An arginine at the end of a helix was the most distinctive residue of this site on a MerR family transcriptional regulator from Pseudomonadota. It offered a positive charge and several hydrogen-bonding groups beside a largely hydrophobic surface.

Target sequence: MKIGELAHLSGLTPSRIRFYERIGLLKTVDRRPNGYRTYPQQAVMILGLITTAQRAGFTLDEIRTLLPPDLEHWTMLY

The starting binder, an antibody Fv: VH: QVQLQQSGPELVRPGVSVKISCKGSGYNSKKSSIHWVKQSHAESLEWIGVIVPSNGNTNYNQKFKDKATMTVDISSSTAYLELARLTSEDSAIYYCARASITLLGFGYWGQGTLVTVSS VL: DIVMTQTPKFLLVSAGDKVTITCKASQSPGLPVTWYQQKPGQSPKLLIYYTSNRYTGVPDRFTGSGYGTDFTFTISTVQAEDLAVYFCQQEYSNPPTFGGGTKVEIK

In silico complex, binder last:
Amino acid sequence: MKIGELAHLSGLTPSRIRFYERIGLLKTVDRRPNGYRTYPQQAVMILGLITTAQRAGFTLDEIRTLLPPDLEHWTMLY
Amino acid sequence: QVQLQQSGPELVRPGVSVKISCKGSGYNSKKSSIHWVKQSHAESLEWIGVIVPSNGNTNYNQKFKDKATMTVDISSSTAYLELARLTSEDSAIYYCARASITLLGFGYWGQGTLVTVSS
Amino acid sequence: DIVMTQTPKFLLVSAGDKVTITCKASQSPGLPVTWYQQKPGQSPKLLIYYTSNRYTGVPDRFTGSGYGTDFTFTISTVQAEDLAVYFCQQEYSNPPTFGGGTKVEIK
Repeated sequence: MKIGELAHLSGLTPSRIRFYERIGLLKTVDRRPNGYRTYPQQAVMILGLITTAQRAGFTLDEIRTLLPPDLEHWTMLY
Repeated sequence: QVQLQQSGPELVRPGVSVKISCKGSGYNSKKSSIHWVKQSHAESLEWIGVIVPSNGNTNYNQKFKDKATMTVDISSSTAYLELARLTSEDSAIYYCARASITLLGFGYWGQGTLVTVSS
Repeated sequence: DIVMTQTPKFLLVSAGDKVTITCKASQSPGLPVTWYQQKPGQSPKLLIYYTSNRYTGVPDRFTGSGYGTDFTFTISTVQAEDLAVYFCQQEYSNPPTFGGGTKVEIK
């Protein structure tokens, strides 16, 4: 999906999404030849996890450190 | 395995305080947040707040800011909710719930603690 | 606060019936929405997270969907064991808020 659709589905601004990418929190980004980014469906859930963790009181550094390894493990919990 | 065991029911008089405990076994404090939820009746759930044990950060629902105090004792893997200056409106079942940084929603809940404030 | 308006408040159904519960958020965006089941005398259990994902061990008769401010939870063929109160929840804006609940009873 394009950044506009991702922003709509996540309730975030495009600039906020790009901020998360820049600081390494959003790690699933594909680039198109025209310079536009496309995002996999998982990006919507990842943004939900990031924003929920921030509101709970996790720091951005904690989220960056803890989130990727545990995302792989949550699919095994089903 | 995450299991949340809450302290037993409380019957108290108006104006006193109560402190509810929530002990987790197998708890990973770095990835977890502990939430507290009030259930006044079968169809009324209210979020009280959240505490992140690894850094001590708390966020309270503004409605409960002057009512509730959340703490954690990491060495015993126990979270606490203290409710101050109780009134009959505070009579409810209080739940602790655990969320993980990797799962949206509250995946694990304690059994609940009934607090009854007698007039 | 985001108000989650849940309808209906009460359903009396027969086993095998389809149950549909609606949750409307007072403001957009309404993602993620979580659904809980609370059986009599028990604590809530997570059924659906992120609007449409079933939690581990949740039967496929339970589904969730929705977009924007409008969310739906469905039990395709209700069973006697599904007697419970069902709650929606939002947690993308503090404070997290719950719907008023839907009590499902089986004839």

Every structure here was computed and every outcome inferred from those models, with nothing measured. Numbering runs sequentially along each chain. Binder residues are marked VH or VL, and unmarked residues belong to the target.

At the start, VH Asn59 and VL Tyr92 hydrogen-bonded to that arginine, Arg55. CDR-H2 lay along Ala56, Gly57 and Phe58, CDR-H3 rested against hydrophobic helix residues, and CDR-L2 covered Val44 and Met45.

The first variant changed VL proline 32 to lysine, VL tyrosine 50 to phenylalanine and VL tyrosine 92 to arginine, and it ranked better. In CDR-L1, where the proline had made no steady contact, the long lysine lay against Gly48 and hydrogen-bonded to Thr51 and Thr52, though it came near the like charge of Arg55. VL Phe50 gave up a hydrogen bond to the Val44 backbone but still covered Val44 and Met45. VL Arg92 kept the backbone bond to Arg55 and added one to the Gly11 backbone. The new polar contacts plausibly outweighed the loss, and this became the running best.

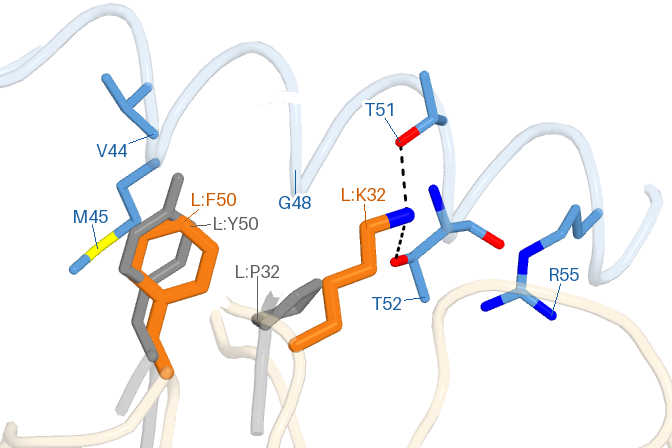
VL tyrosine 50 to phenylalanine and VL proline 32 to lysine near Val44, Met45, Thr51 and Thr52, with old side chains gray, new ones orange and target residues blue. Here and below, any dashes link polar atoms that lie close in one sampled model; some don't hold up in repeat predictions, and the text doesn't count them.

Mutating VH isoleucine 101 to valine, VL proline 29 to valine and VL asparagine 94 to leucine gave a variant that ranked far worse. It could not be placed reliably on the target. In the running best, VH Ile101 had nestled among Ala53, Phe58, Ile63, Leu66 and Leu67, and VL Asn94 had hydrogen-bonded to Arg55. Valine has less reach and leucine's side chain cannot hydrogen-bond, so either may have mattered. The mutations were dropped.

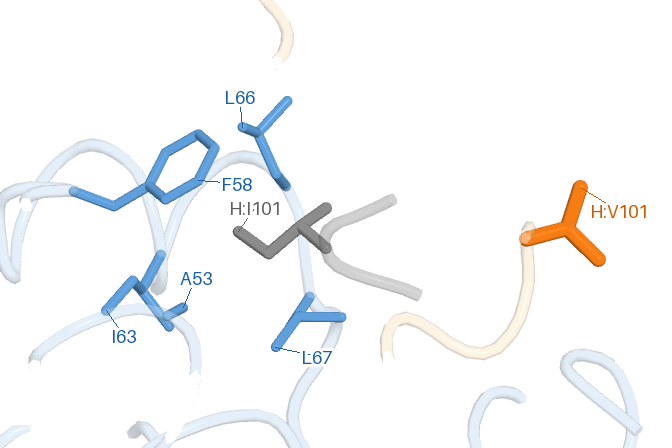
VH isoleucine 101 to valine, laid onto the earlier pose among Ala53, Phe58, Ile63, Leu66 and Leu67.

With VL asparagine 53 changed to tyrosine and VL proline 96 to aspartate, the design was predicted to bind better. Both original residues had only grazed the target. The tyrosine in CDR-L2 now packed against Met45, a good partner for an aromatic ring, and the aspartate in CDR-L3 formed a salt bridge with Arg55. Nearby, VL Asn94 lost its bond to the Arg55 backbone while VL Ser93 gained one to that residue. Both mutations were carried forward.

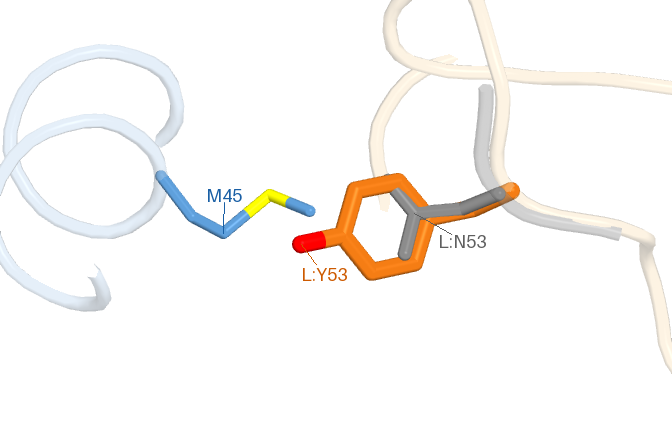
VL asparagine 53 to tyrosine beside Met45.

A variant with VH asparagine 55 to histidine and VH leucine 104 to asparagine was inferior by the score. The histidine in CDR-H2 still hydrogen-bonded to Glu62 but lost the bond to the Gly57 backbone. In CDR-H3, the leucine's packing against Gly48, Leu49 and Thr52 gave way to a hydrogen bond with Thr52, probably a poor trade on such a nonpolar patch. The running best stood.

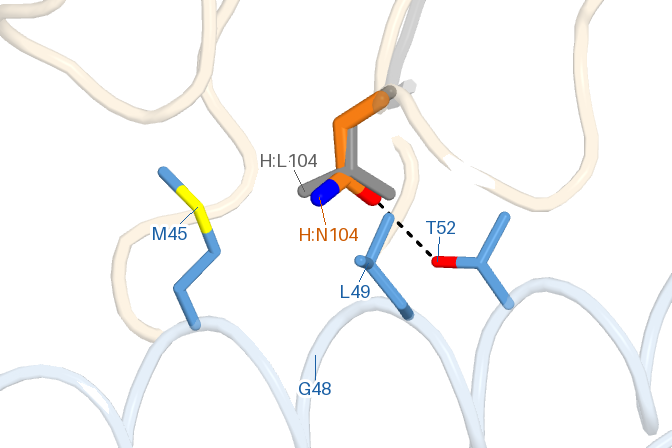
VH leucine 104 to asparagine near Gly48, Leu49 and Thr52.

Next came VH leucine 104 to phenylalanine, VL glycine 30 to alanine, VL tyrosine 49 to alanine and VL threonine 51 to valine, which together ranked better. VH Phe104 spread over Met45, Gly48 and Leu49, and its backbone hydrogen-bonded to Tyr78. The framework residue VL Ala49 packed against Tyr78 too, while VH Leu103 gained contact with Leu77 and Tyr78. Removing the bulky tyrosine may have made room for the target's tail. VL Ala30 only brushed the target, and VL Val51 made no steady contact. The whole set entered the running best.

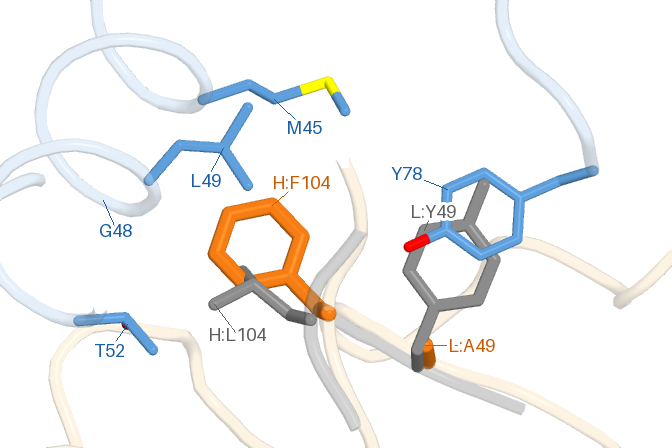
VH leucine 104 to phenylalanine and VL tyrosine 49 to alanine near Met45, Gly48, Leu49 and Tyr78.

Changing VH serine 33 to arginine and VH asparagine 57 to serine left the design far inferior by the score, with no dependable binding pose. The small serine in CDR-H1 had sat at the edge of Ala56 and Phe58, an unpromising place for a long, charged side chain. The asparagine had hydrogen-bonded to the Gly57 backbone, which a shorter serine might not reach. Neither mutation was kept.

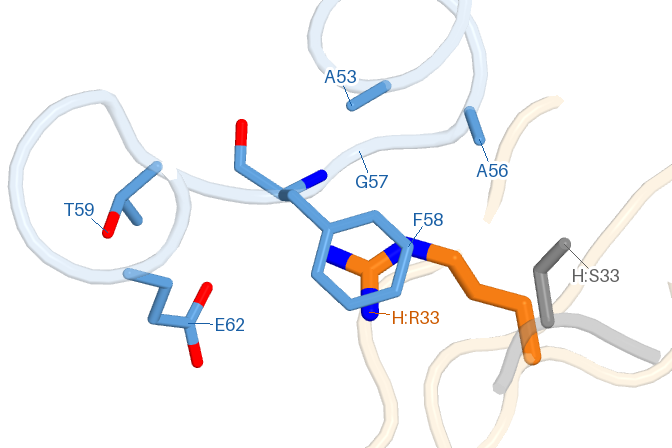
VH serine 33 to arginine, laid onto the earlier pose near Ala56, Gly57 and Phe58.

VH leucine 103 to phenylalanine, paired with VL glutamate 91 to aspartate, ranked about the same. The phenylalanine kept contact with Tyr78 but not Leu77. The aspartate preserved the hydrogen bond to Arg55, understandably, since that bond came from the binder's backbone. The running best was unchanged.

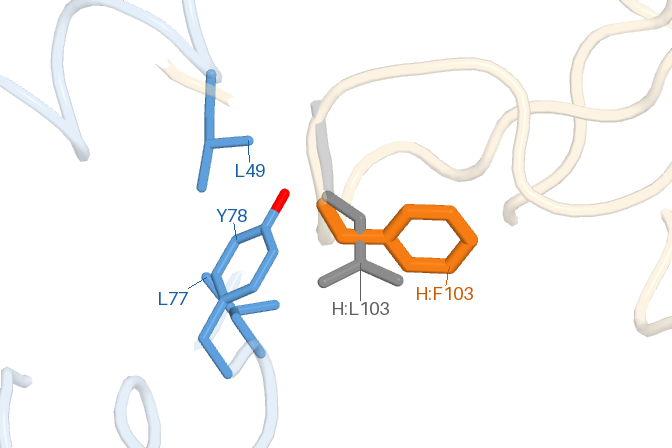
VH leucine 103 to phenylalanine beside Leu49, Leu77 and Tyr78.

The combination of VH asparagine 57 to tryptophan, VH threonine 102 to isoleucine, VH leucine 103 to valine and VL alanine 30 to leucine was predicted to bind far worse. Each new side chain found something to rest on: the tryptophan on Arg55, Ala56 and Gly57, the isoleucine on Leu67, the valine on Leu77 and Tyr78, and the leucine on Ser10 and Gly11. But the bond from VH Asn57 to Gly57 vanished, along with VH Val50's contact with Ala56, VH Val52's with Gly57 and VH Ser54's bond to Glu62. Added bulk apparently could not make up for a disturbed CDR-H2, and the variant was discarded.

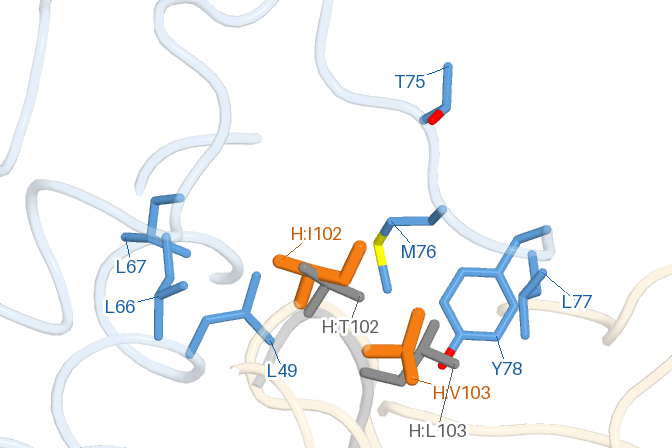
VH threonine 102 to isoleucine and VH leucine 103 to valine near Leu66, Leu67, Leu77 and Tyr78.

Combining VH isoleucine 101 to valine with a reversion of VL lysine 32 to proline ranked worse. The valine still touched Phe58, Leu66 and Leu67 but fell short of Ala53 and Ile63. The proline merely skimmed Thr52, losing the lysine's hydrogen bonds to Thr51, Thr52 and the Gly48 backbone. Either loss could account for the decline, and both original side chains of the running best stayed.

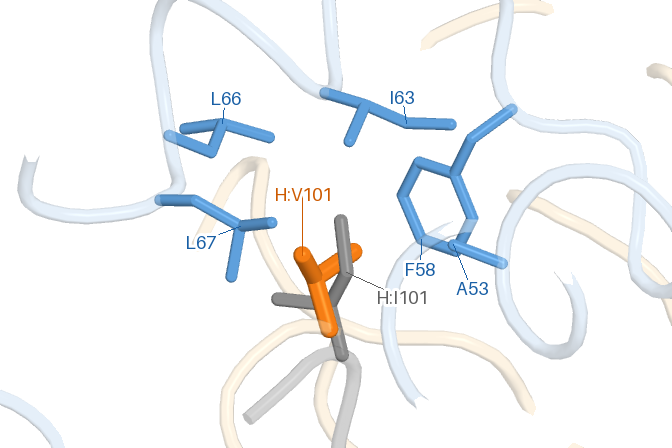
VH isoleucine 101 to valine among Ala53, Phe58, Ile63, Leu66 and Leu67.

With VH serine 33 to tryptophan and VL threonine 56 to valine, the design ranked far worse. The tryptophan packed against Thr52, Ala53, Ala56 and Phe58, yet VH Ile101 lost Phe58 and VH Ser54 lost its bond to Glu62. The large ring may have gained its contacts at its neighbors' expense. VL position 56 was only loosely in touch with the tail before and after. The pair was set aside.

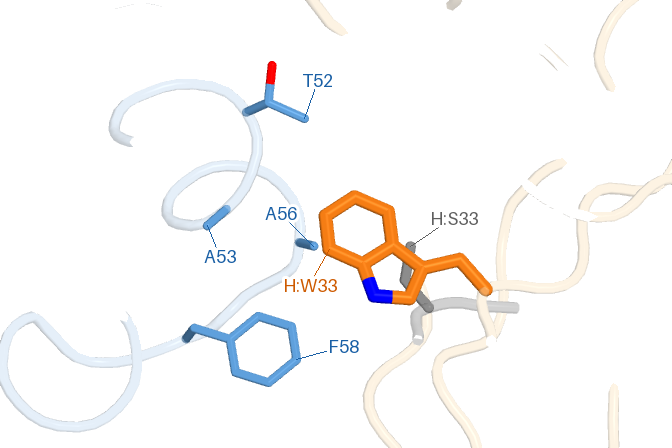
VH serine 33 to tryptophan beside Thr52, Ala53, Ala56 and Phe58.

Another variant took VH lysine 31 to leucine, VH phenylalanine 104 to tryptophan and VL tyrosine 53 to valine, and it was inferior by the score. The leucine lay on Leu66 as the lysine had. The tryptophan reached Trp74 but gave up Gly48 and the backbone bond to Tyr78, while VL Lys32 lost its bond to Gly48. The valine retained only glancing contact with Met45 and Tyr78, so it may have been too small for the tyrosine's place. Nothing was carried forward.

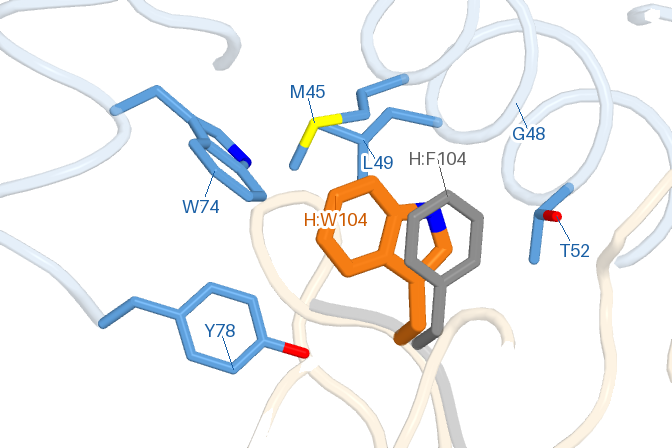
VH phenylalanine 104 to tryptophan near Met45, Gly48, Leu49, Trp74 and Tyr78.

Mutating VH asparagine 59 to arginine, VH phenylalanine 104 to serine and VL leucine 31 to isoleucine was predicted to make binding worse. The arginine lost the hydrogen bond to the Arg55 backbone, and the serine hardly reached Leu49, leaving the phenylalanine's patch largely vacant. VL Ile31 picked up Val44 and Met45, and VL Phe50 gained Gly48 and Leu49 while losing Val44, but this rearrangement seemingly did not compensate. The running best held.

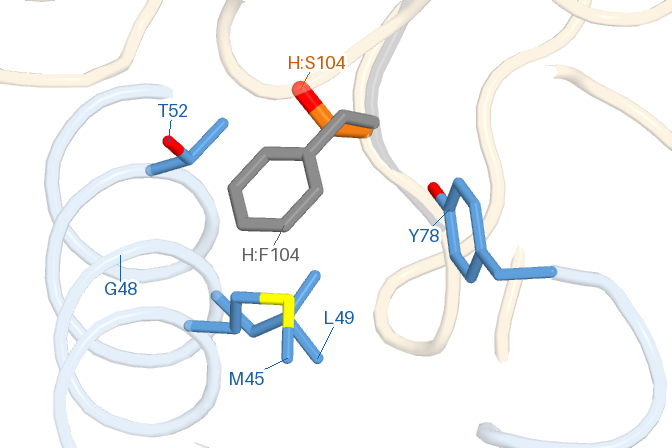
VH phenylalanine 104 to serine near Met45, Gly48, Leu49 and Tyr78.

VH serine 33 to asparagine, VH leucine 103 to tyrosine, VL alanine 30 to glycine and VL tyrosine 53 to methionine together ranked far worse. No convincing complex emerged, so new contacts could not be read. The mutations replaced two residues that had packed against Tyr78 and again enlarged VH Ser33, but the cause remained unresolved. All were dropped.

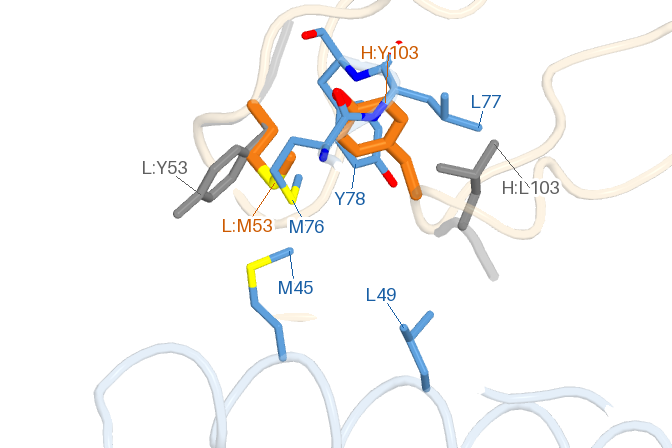
VL tyrosine 53 to methionine and VH leucine 103 to tyrosine, laid onto the earlier pose near Met45, Leu77 and Tyr78.

A variant carrying VH lysine 31 to methionine, VH isoleucine 101 to leucine and VL phenylalanine 50 to leucine was far inferior by the score. The methionine maintained contact with Leu66, while VL Leu50 kept Met45 but lost Val44. VH Leu101 made no steady contact at all. Leucine matches isoleucine in size but branches differently, which suggests that shape mattered in this pocket. The running best was retained.

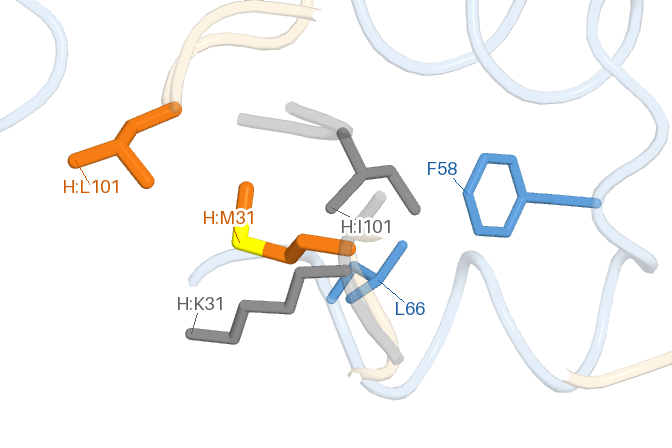
VH isoleucine 101 to leucine and VH lysine 31 to methionine near Phe58 and Leu66, with the old binder laid onto the new pose.

Changing VH asparagine 55 to tyrosine, VH leucine 103 to valine and VL aspartate 96 to serine gave a design predicted to bind far worse. Its position on the target was uncertain. The asparagine had linked Gly57 and Glu62, the leucine had packed against the tail, and the aspartate had paired with Arg55. Neutral serine cannot form that salt bridge, though the blame could not be assigned to any one mutation. These too were discarded.

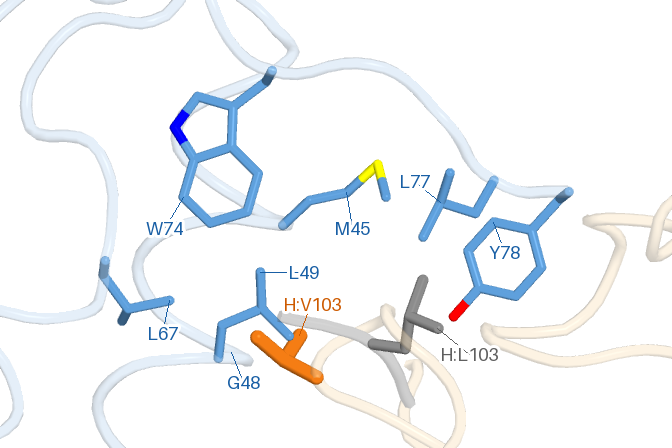
VH leucine 103 to valine, laid onto the earlier pose near Leu49, Leu77 and Tyr78.

The best design overall was therefore the one that introduced VH Phe104, VL Ala30, VL Ala49 and VL Val51 on top of VL Lys32, VL Phe50, VL Arg92, VL Tyr53 and VL Asp96. It ranked far better than the start, and its interface was predicted with confidence.

Final design: VH: QVQLQQSGPELVRPGVSVKISCKGSGYNSKKSSIHWVKQSHAESLEWIGVIVPSNGNTNYNQKFKDKATMTVDISSSTAYLELARLTSEDSAIYYCARASITLFGFGYWGQGTLVTVSS VL: DIVMTQTPKFLLVSAGDKVTITCKASQSPALKVTWYQQKPGQSPKLLIAFVSYRYTGVPDRFTGSGYGTDFTFTISTVQAEDLAVYFCQQERSNPDTFGGGTKVEIK

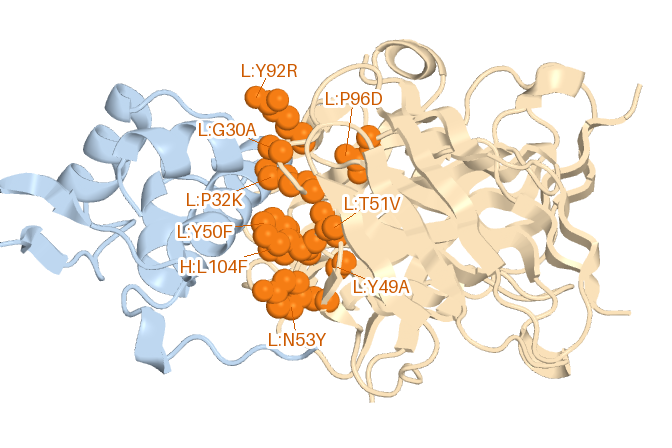
The whole final complex, with the target pale blue, the binder pale orange and side chains that differ from the start as orange spheres.

Because mutations always came in groups, the preference at any single position remains an inference. On the hydrophobic surface, the predictions favored isoleucine at VH 101 for the pocket around Phe58, and phenylalanine at VH 104 over Met45, Gly48 and Leu49. They also favored aromatic rings at VL 50 and VL 53 around Met45, with a small residue at VL 49 and leucine or phenylalanine at VH 103 against Tyr78.

The favored polar contacts were an aspartate at VL 96 for Arg55, a lysine at VL 32 for Thr51 and Thr52, and an arginine at VL 92 for the Gly11 backbone. Asparagines at VH 55, 57 and 59 held the backbone at Arg55 and Gly57, with VH Ser54 and VH Asn55 meeting Glu62. The predictions argued against replacing those asparagines, enlarging VH Ser33, reshaping VH Ile101 or putting a small polar residue at VH 104. Extra packing was not favored where it came at the cost of these contacts.